Target, DUF559 domain-containing protein from Bacteria: MIKIYNSKEEKNKRKNLRNNATPQEVILWSRLRRNGLGYKFRRQESIGKYIVDFYCPEKKLIVEIDGWRHKENETYDNDRTTYLESLGLKILRFWNNEVNDNLEGVILRIEEHLE

Starting binder, a 65-residue minibinder and the first baseline: QQQQKEKERKQIEMMLRYLEYYLKEEEKYAKQHHGDYDDDDEEDDEELIKMKKKMIKMLKKILQQ

Here is the predicted structure of the unmutated complex.
């Protein structure tokens, strides 16, 4: 069993990320928390050396909110995706403006992957 | 440029609408379930409420500019 681990150091990093969340992350989390879509999600979860925005263990689903940004390390991004997918995890990504403009559409797409 | 400013304003207004809605729901939940907590996410309801209030204040200030 691959252990997704919450070390004390990683817990402090997750707390810092939670305290610096974007409005879009907080809005989406308000719909996901407390089994809001019928399954448990965790926020700012450590999986290996990477931290993901939202994670549903039961469905092996990662949900992330990405803004358009100039990436500093294309190899790092490719390695991250390869690693997470090698664990059997599925990654669903949304843009910030999708959350702002079409939250219900974002939710519907997430729900499709929970079935 | 006027269309871009209007789009940005509408996005901020939508974020405010969502944040105010969920803030109200979470404050209601916290009052009804005094002492209850959700162990699964490890976040305190009060911390999340405080964060939403801070974001709402910031976004309203941006709209006033």

The structures below are computed, and each change in binding reflects how a structure prediction model rates that variant's interface; nothing here is measured.

## Trial 1: positions 15, 19 and 26

Q: Were the binder to carry glutamine in place of Met15, tyrosine in place of Leu19 and glutamine in place of Glu26, how would it fare against the target relative to the baseline?

A: Likely far worse, so the baseline stays. All three sit on helix 1. Met15 packs on the target's Pro23, Ile27 and Asn100, Leu19 packs on its Ile27, and Glu26 forms a salt bridge with its Arg33. The variant's complex is not predicted with confidence, so its new contacts can't be read. One plausible factor is polar glutamine replacing greasy methionine beside Pro23 and Ile27, but the trial doesn't separate the changes.

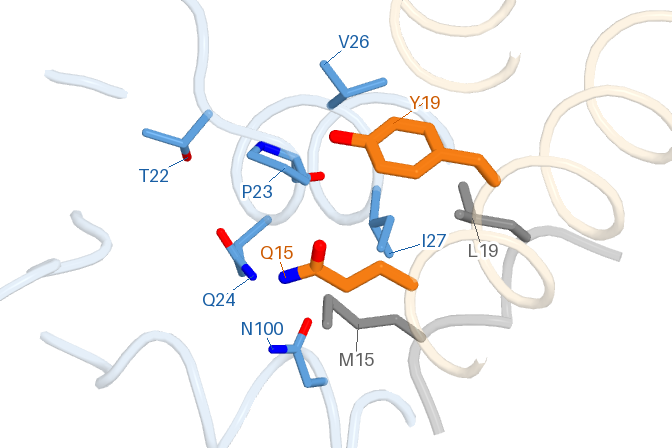
Tyrosine in place of Leu19 and glutamine in place of Met15, with the old side chains gray, the new ones orange and the target's residues, including Pro23, Ile27 and Asn100, blue. Each close-up shows one of several predicted models, with close polar atoms joined by dashes; the text counts only contacts that most of the models share.

## Trial 2: positions 22, 45 and 52

Q: Does binding survive valine in place of Tyr22, phenylalanine in place of Asp45 and tyrosine in place of Lys52 intact?

A: No, it is predicted to weaken greatly, and the baseline stays. On helix 1, Tyr22 packs on the target's Ser30 and Arg31; Val22 keeps only Ser30. On helix 2, Asp45 has salt bridges with the target's Arg33 and Arg34, and Phe45 has no lasting contact. Tyr52, also on helix 2, still packs on the target's Val26 but loses lysine's hydrogen bond to Ser30. The lost negative charge at 45 probably hurts, though the blame can't be divided.

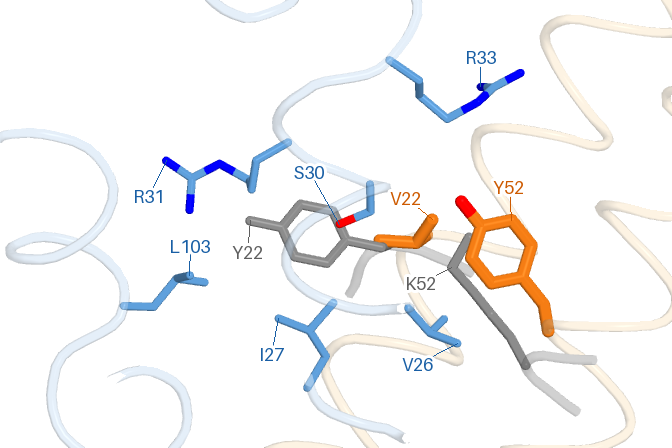
Valine in place of Tyr22 and tyrosine in place of Lys52, near the target's Val26, Ser30 and Arg31.

## Trial 3: positions 19, 22 and 42

Q: Explain what methionine in place of Leu19, phenylalanine in place of Tyr22 and alanine in place of Glu42 do to the binding of the binder.

A: Together they are predicted to impair it, and the baseline stays. The helix 1 contacts actually grow: Met19 adds the target's Pro23 and Val26 to Ile27, and Phe22 adds Ile27 and Leu103 to Ser30 and Arg31. In the loop, Glu42 has only slight contact with the target's Lys11 and Arg18, and Ala42 has none that lasts. Neighboring Glu43 also stops packing on Arg18. Losing a negative charge near those basic residues may matter, but the contacts don't settle it.

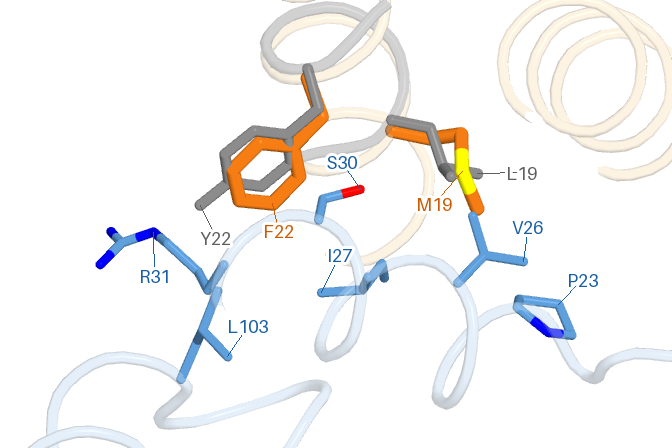
Phenylalanine in place of Tyr22 and methionine in place of Leu19, near the target's Val26, Ile27 and Leu103.

## Trial 4: positions 26, 51 and 55

Q: Were the binder to carry glutamine in place of Glu26, glutamic acid in place of Met51 and glutamine in place of Met55, how would it fare against the target relative to the baseline?

A: Likely far worse; the baseline stays. Glu26, on helix 1, pairs with the target's Arg33. On helix 2, Met51 packs on the target's Val26, and Met55 on its Ala21, Thr22, Pro23 and Val26. The model gives no trustworthy placement for the variant. Putting a charged and a polar side chain into this mostly greasy patch is a likely cause, though Glu26 changes too.

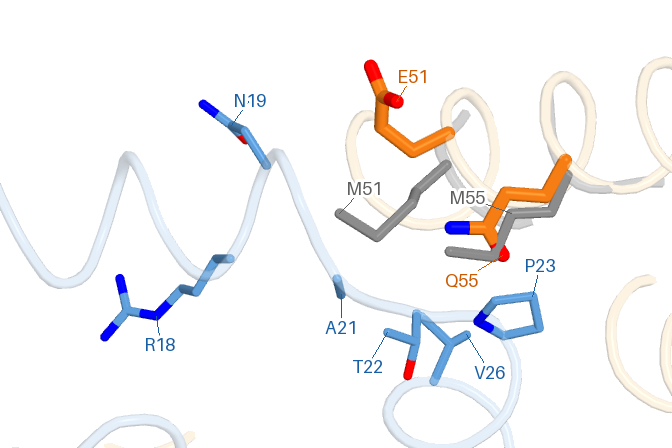
Glutamine in place of Met55 and glutamic acid in place of Met51, with the variant laid onto the earlier design's pose near the target's Ala21, Pro23 and Val26.

## Trial 5: positions 15, 18 and 22

Q: Does binding survive alanine in place of Met15, lysine in place of Tyr18 and phenylalanine in place of Tyr22 intact?

A: Yes, and it is predicted to improve; this variant becomes the new baseline. All three are on helix 1. Ala15 gives up methionine's packing for slight contact with the target's Gln24, Ile27 and Asn100. Lys18 keeps Ile27 and Leu103, packs on Asn100 and hydrogen-bonds to that residue's backbone. Phe22 adds Ile27 and Leu103 to Ser30 and Arg31. Lysine's polar end beside Asn100 may help, but the gain belongs to the set.

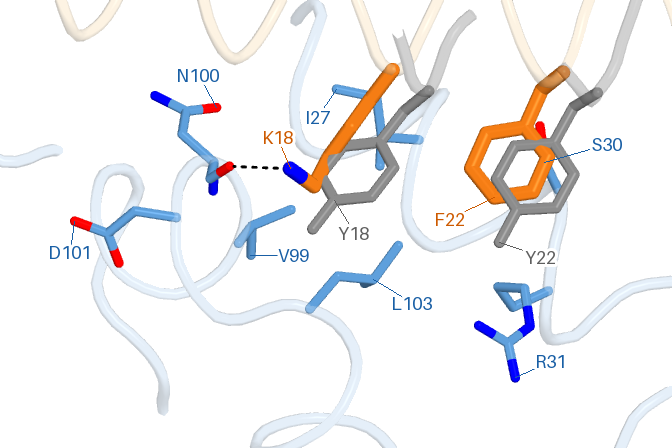
Phenylalanine in place of Tyr22 and lysine in place of Tyr18, near the target's Ile27, Asn100 and Leu103.

## Trial 6: positions 8, 15 and 18

Q: Explain what phenylalanine in place of Glu8, tyrosine in place of Ala15 and leucine in place of Lys18 do to the binding of the binder.

A: They are predicted to impair it severely, so the baseline stays. All are on helix 1. Position 8 has no lasting target contact before or after. Tyr15 gains packing on the target's Pro23, Gln24, Ile27 and Asn100, with hydrogen bonds to Gln24 and Asn100. Leu18 keeps only Ile27, and Gln11 loses contacts with Asn97 and Asn100. Leucine can't replace lysine's hydrogen bond, which may be part of the cost; richer contacts at 15 evidently don't rescue the set.

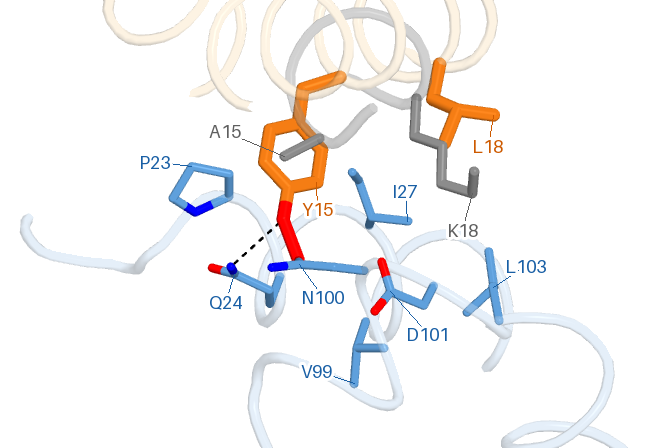
Tyrosine in place of Ala15 and leucine in place of Lys18, near the target's Gln24, Ile27 and Asn100.

## Trial 7: positions 19, 43 and 48

Q: Were the binder to carry proline in place of Leu19, lysine in place of Glu43 and isoleucine in place of Leu48, how would it fare against the target relative to the baseline?

A: Likely far worse; the baseline stays. Leu19, on helix 1, packs on the target's Val26 and Ile27. Glu43, in the loop, hydrogen-bonds to its Trp29 and pairs with its Arg43. Leu48, on helix 2, packs on its Trp29 and Arg33. The new complex isn't confidently predicted. Lysine at 43 would set positive charge against positive Arg43, a probable but not isolated cause.

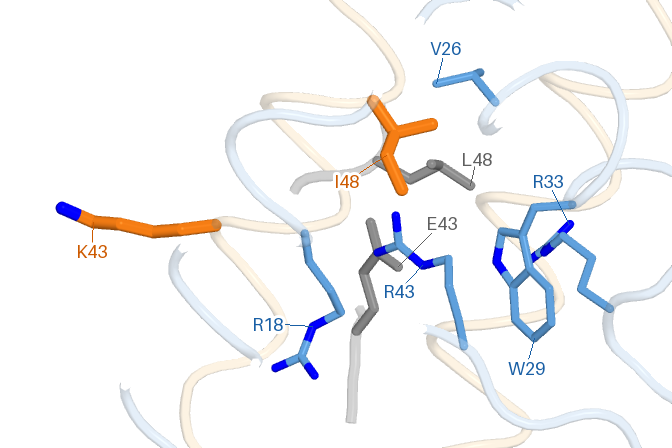
Isoleucine in place of Leu48 and lysine in place of Glu43, near the target's Trp29, Arg33 and Arg43.

## Trial 8: positions 11, 37 and 47

Q: Does binding survive arginine in place of Gln11, phenylalanine in place of Tyr37 and glutamine in place of Glu47 intact?

A: No, it is predicted to weaken greatly, and the baseline stays. Position 37, in the loop, and 47, on helix 2, have no lasting target contact in either version. Gln11, on helix 1, packs on the target's Asn97 and hydrogen-bonds to its Asn100 and Asp101; Arg11 only grazes Asn97 and Asn100. Nearby Met14 also loses its packing on Asn100 and Asp101. Losing glutamine's hydrogen bonds is the likeliest contributor.

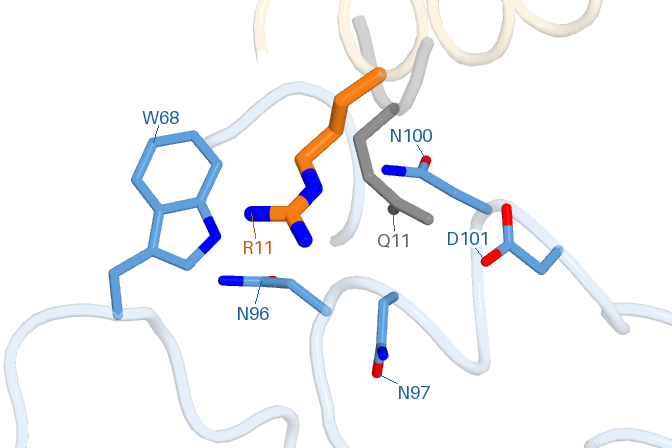
Arginine in place of Gln11, near the target's Asn97, Asn100 and Asp101.

## Trial 9: positions 19, 22 and 52

Q: Explain what glutamic acid in place of Leu19, isoleucine in place of Phe22 and threonine in place of Lys52 do to the binding of the binder.

A: They are predicted to impair it severely; the baseline stays. On helix 1, Leu19 packs on the target's Val26 and Ile27, and Phe22 on its Ile27, Ser30, Arg31 and Leu103. On helix 2, Lys52 packs on Val26 and hydrogen-bonds to Ser30. No reliable pose emerges to show what replaces these contacts. A charged glutamic acid facing greasy Val26 and Ile27 is a reasonable suspect, among three.

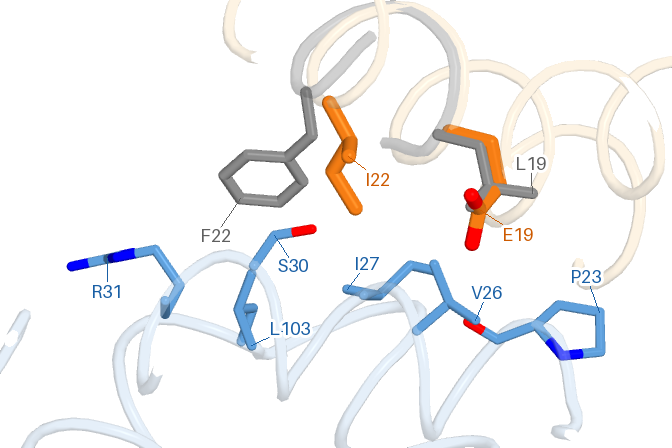
Isoleucine in place of Phe22 and glutamic acid in place of Leu19, with the variant laid onto the earlier design's pose near the target's Val26, Ile27 and Leu103.

## Trial 10: positions 15, 26 and 48

Q: Were the binder to carry serine in place of Ala15, tyrosine in place of Glu26 and lysine in place of Leu48, how would it fare against the target relative to the baseline?

A: Likely far worse, so the baseline stays. Ala15, on helix 1, only lightly meets the target's Gln24, Ile27 and Asn100. Glu26, on the same helix, pairs with its Arg33, and Leu48, on helix 2, packs on its Trp29 and Arg33. The variant's pose is too uncertain to interpret. Near Arg33, the set removes a negative charge and adds a positive one, which probably hurts.

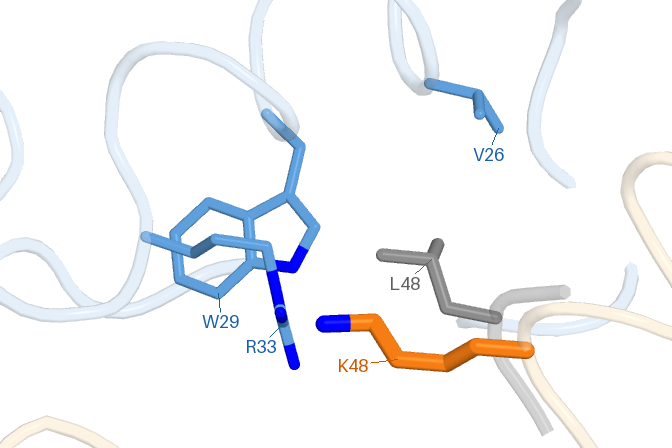
Lysine in place of Leu48, with the variant laid onto the earlier design's pose near the target's Val26, Trp29 and Arg33.

## Trial 11: positions 15, 26 and 44

Q: Does binding survive methionine in place of Ala15, asparagine in place of Glu26 and glutamic acid in place of Asp44 intact?

A: Yes, it is predicted to stay about the same; the baseline is kept. On helix 1, Met15 packs on the target's Pro23, Ile27 and Asn100, where alanine has only slight contact. Asn26 loses the salt bridge and just brushes Arg33. Position 44, in the loop, touches nothing steadily either way. Added greasy packing at 15 may offset the charge lost at 26, though several neighboring contacts also fade.

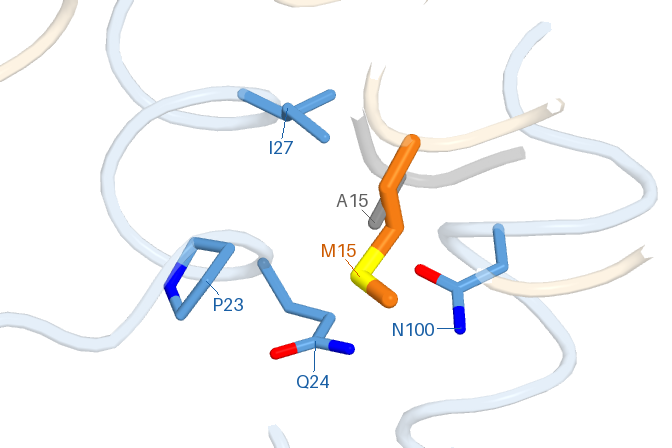
Methionine in place of Ala15, near the target's Pro23, Gln24, Ile27 and Asn100.

## Trial 12: positions 11, 43 and 47

Q: Explain what methionine in place of Gln11, threonine in place of Glu43 and leucine in place of Glu47 do to the binding of the binder.

A: They are predicted to impair it severely; the baseline stays. Gln11, on helix 1, packs on the target's Asn97 and hydrogen-bonds to Asn100 and Asp101. Glu43, in the loop, hydrogen-bonds to Trp29 and pairs with Arg43. Glu47, on helix 2, has no lasting contact. The variant's own contacts can't be read with confidence. Uncharged threonine can't form the salt bridge to Arg43, a likely part of the loss.

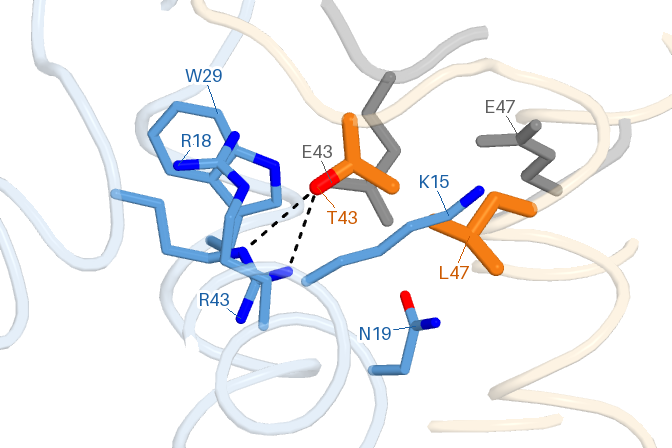
Threonine in place of Glu43 and leucine in place of Glu47, near the target's Arg18, Trp29 and Arg43.

## Trial 13: positions 41, 52 and 55

Q: Were the binder to carry isoleucine in place of Asp41, aspartic acid in place of Lys52 and leucine in place of Met55, how would it fare against the target relative to the baseline?

A: Likely far worse; the baseline stays. Asp41, in the loop, lightly touches the target's Arg18, Trp29 and Lys40. On helix 2, Lys52 packs on Val26 and hydrogen-bonds to Ser30, while Met55 packs on Ala21, Thr22, Pro23 and Val26. With no dependable pose, the new contacts stay unknown. Losing a negative charge near Arg18 and Lys40 may contribute, but no single change can be blamed.

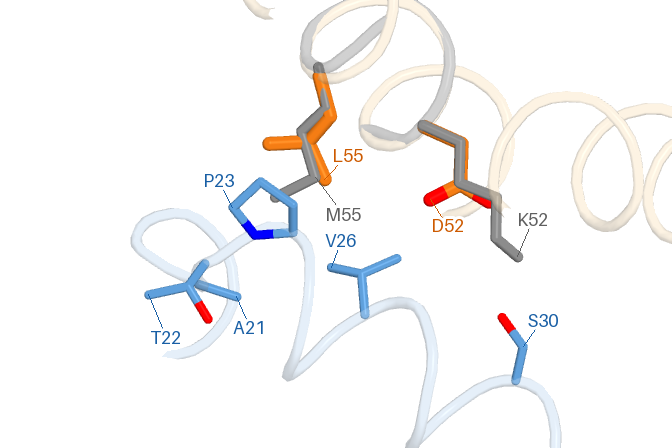
Leucine in place of Met55 and aspartic acid in place of Lys52, with the variant laid onto the earlier design's pose near the target's Pro23, Val26 and Ser30.

## Trial 14: positions 37, 45 and 48

Q: Does binding survive leucine in place of Tyr37, glutamic acid in place of Asp45 and methionine in place of Leu48 intact?

A: Yes, it is predicted to hold about level; the baseline is kept. Position 37, in the loop, has no lasting contact before or after. On helix 2, Glu45 keeps aspartic acid's salt bridges with the target's Arg33 and Arg34, while Met48 still packs on Trp29 but no longer on Arg33. The changes largely preserve charge at 45 and greasiness at 48, which fits the level result.

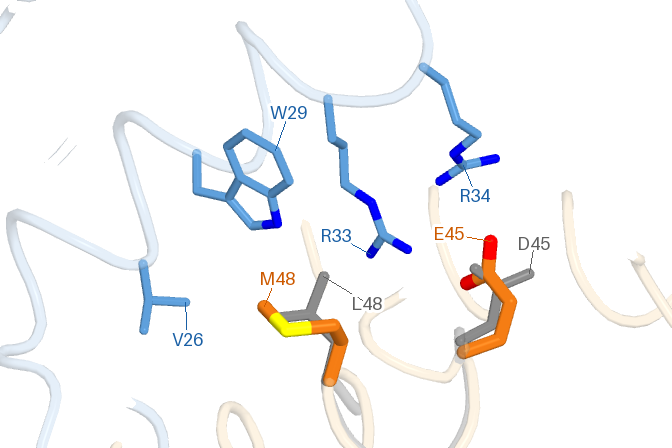
Methionine in place of Leu48 and glutamic acid in place of Asp45, near the target's Trp29, Arg33 and Arg34.

## Trial 15: positions 18, 51 and 55

Q: Explain what valine in place of Lys18, leucine in place of Met51 and tryptophan in place of Met55 do to the binding of the binder.

A: Together they are predicted to impair it, and the baseline stays. On helix 1, Val18 keeps the target's Ile27 but loses Asn100 and Leu103. On helix 2, Leu51 packs on Val26 just as methionine does. Trp55 packs on Thr22 and Pro23 and hydrogen-bonds to the backbone of Ala21, but no longer packs on Val26. Valine's lack of a polar end at 18 is a likely cost, with tryptophan's bulk another possibility.

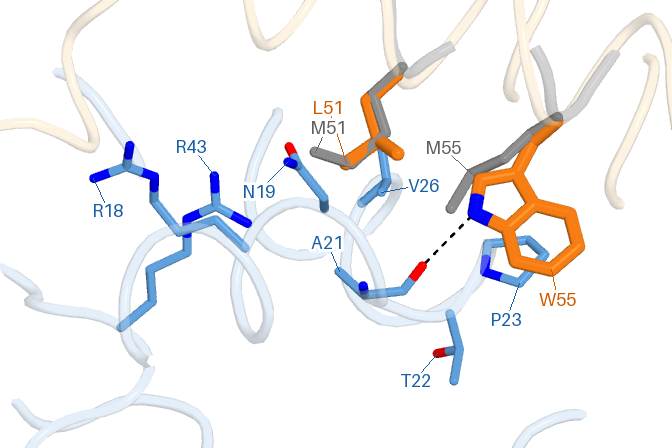
Tryptophan in place of Met55 and leucine in place of Met51, near the target's Ala21, Thr22, Pro23 and Val26.

## Trial 16: positions 8, 37 and 42

Q: Were the binder to carry glutamine in place of Glu8, phenylalanine in place of Tyr37 and aspartic acid in place of Glu42, how would it fare against the target relative to the baseline?

A: Likely on par, so the baseline is kept. Position 8, on helix 1, and position 37, in the loop, lack lasting target contact in both versions. Glu42, also in the loop, packs on the target's Lys11, and Asp42 loses that. Changes mostly away from the interface would be expected to matter little. The result also makes phenylalanine at 37 an unlikely culprit in Trial 8.

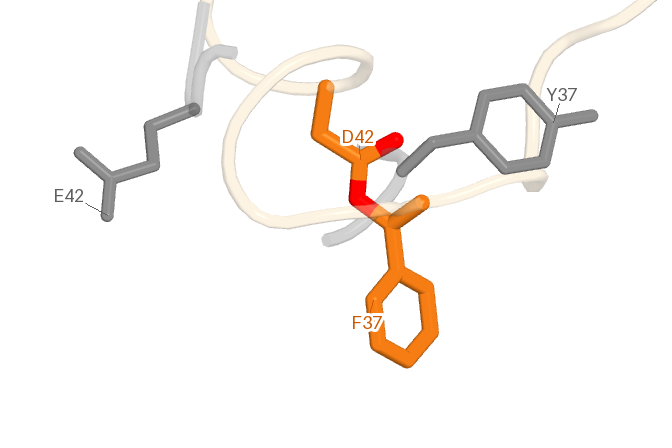
Aspartic acid in place of Glu42 and phenylalanine in place of Tyr37, with the old binder laid onto the new pose and no target residue close enough to be drawn.

## Trial 17: positions 19, 26 and 51

Q: Does binding survive isoleucine in place of Leu19, arginine in place of Glu26 and alanine in place of Met51 intact?

A: No, it is predicted to weaken greatly; the baseline stays. On helix 1, Leu19 packs on the target's Val26 and Ile27, and Glu26 pairs with Arg33. On helix 2, Met51 packs on Val26. The computed complex is too uncertain to show the replacements at work. Arginine at 26 would turn an attraction to Arg33 into a repulsion, a probable cause, though the other two changes remain possible contributors.

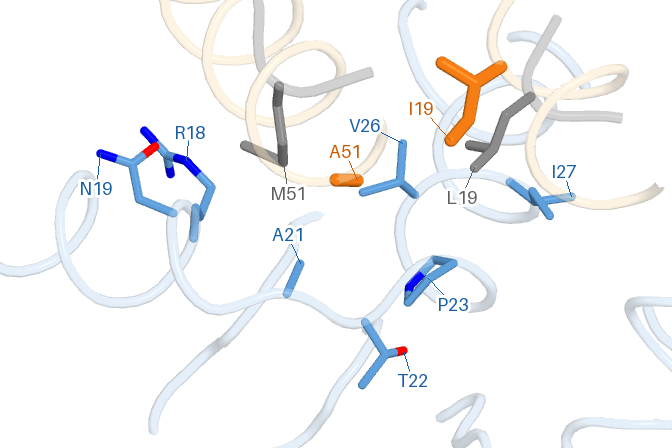
Alanine in place of Met51 and isoleucine in place of Leu19, with the variant laid onto the earlier design's pose near the target's Pro23, Val26 and Ile27.

## Trial 18: positions 48, 52 and 55

Q: Explain what methionine in place of Leu48, tyrosine in place of Lys52 and phenylalanine in place of Met55 do to the binding of the binder.

A: Together they are predicted to enhance it, and this variant becomes the new baseline. All sit on helix 2, and all keep their partners: Met48 packs on the target's Trp29 and Arg33, Tyr52 packs on Val26 and hydrogen-bonds to Ser30, and Phe55 packs on Ala21, Thr22, Pro23 and Val26. In the loop, Asp40 and Asp41 gain salt bridges with Lys11 and Arg42. Those added charge pairs may help, but the direct contacts alone don't explain the gain.

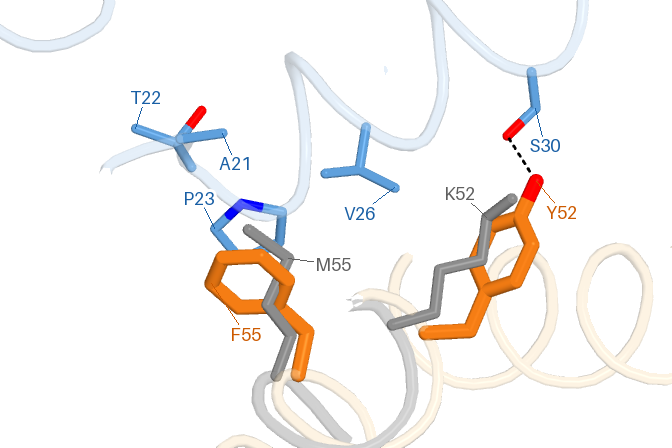
Phenylalanine in place of Met55 and tyrosine in place of Lys52, near the target's Ala21, Pro23, Val26 and Ser30.

## Trial 19: positions 15, 43 and 47

Q: Were the binder to carry tyrosine in place of Ala15, tryptophan in place of Glu43 and alanine in place of Glu47, how would it fare against the target relative to the baseline?

A: Likely far worse; the baseline stays. On helix 1, Tyr15 packs on the target's Asn100 and hydrogen-bonds to it and Gln24. In the loop, Trp43 packs widely, on Arg18, Ala21, Val26, Trp29 and Arg43, but loses glutamic acid's salt bridges with Arg18 and Arg43. Ala47, on helix 2, barely meets Arg18. The binder shifts, and Gln11 loses its contacts with Asn97, Asn100 and Asp101. Removing the negative charge at 43 is a likely factor.

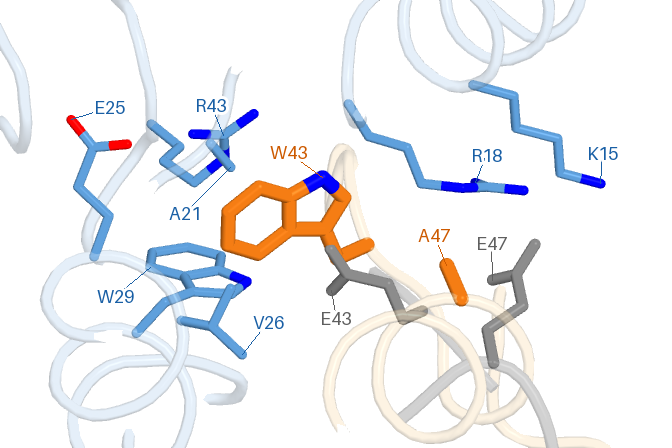
Tryptophan in place of Glu43 and alanine in place of Glu47, near the target's Arg18, Val26, Trp29 and Arg43.

## The best design

The design from Trial 18 is the overall best, predicted to bind far better than the start. It carries Ala15, Lys18, Phe22, Met48, Tyr52 and Phe55.

Final binder: QQQQKEKERKQIEMALRKLEYFLKEEEKYAKQHHGDYDDDDEEDDEEMIKMYKKFIKMLKKILQQ

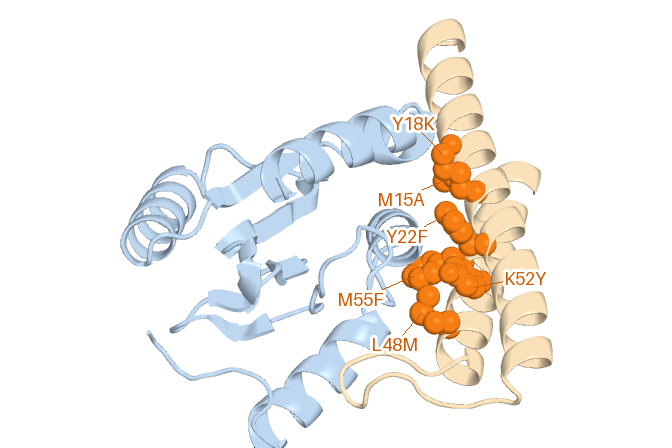
The whole final complex, with the target pale blue, the binder pale orange and the side chains that differ from the start shown as orange spheres.

## What this target wants from a binder

The predictions favor a greasy core with acidic residues around it. On helix 1, leucine at 19 faces the target's Val26 and Ile27, and every replacement tried there belongs to a losing set. Phenylalanine at 22 is in both improved designs, though it also appears in one weaker set; valine and isoleucine appear only in sets that fare far worse. On helix 2, methionine suits 48 and 51, and phenylalanine suits 55 beside Ala21, Thr22, Pro23 and Val26. Polar or charged side chains at 51 and 55 are best avoided.

Polar positions matter too. Glutamine at 11 reaches Asn100 and Asp101, and both sets that replace it fall far behind. Lysine at 18 is favored over leucine or valine. Tyrosine at 52 is less certain, since it appears in one poor set and one improved one. Position 15 accepts alanine or methionine, while both sets with tyrosine there do badly.

The target's arginines and lysines call for negative charge. Glutamic acid at 43 is the clearest case: lysine, threonine and tryptophan all come in sets that fare far worse. An acid at 45, either aspartic or glutamic, is favored, and so is glutamic acid at 26, although asparagine is tolerated there in one set. Positive charge facing Arg33 or Arg43 is best avoided. Because changes came in threes, these remain leanings about positions, not proof for any single side chain.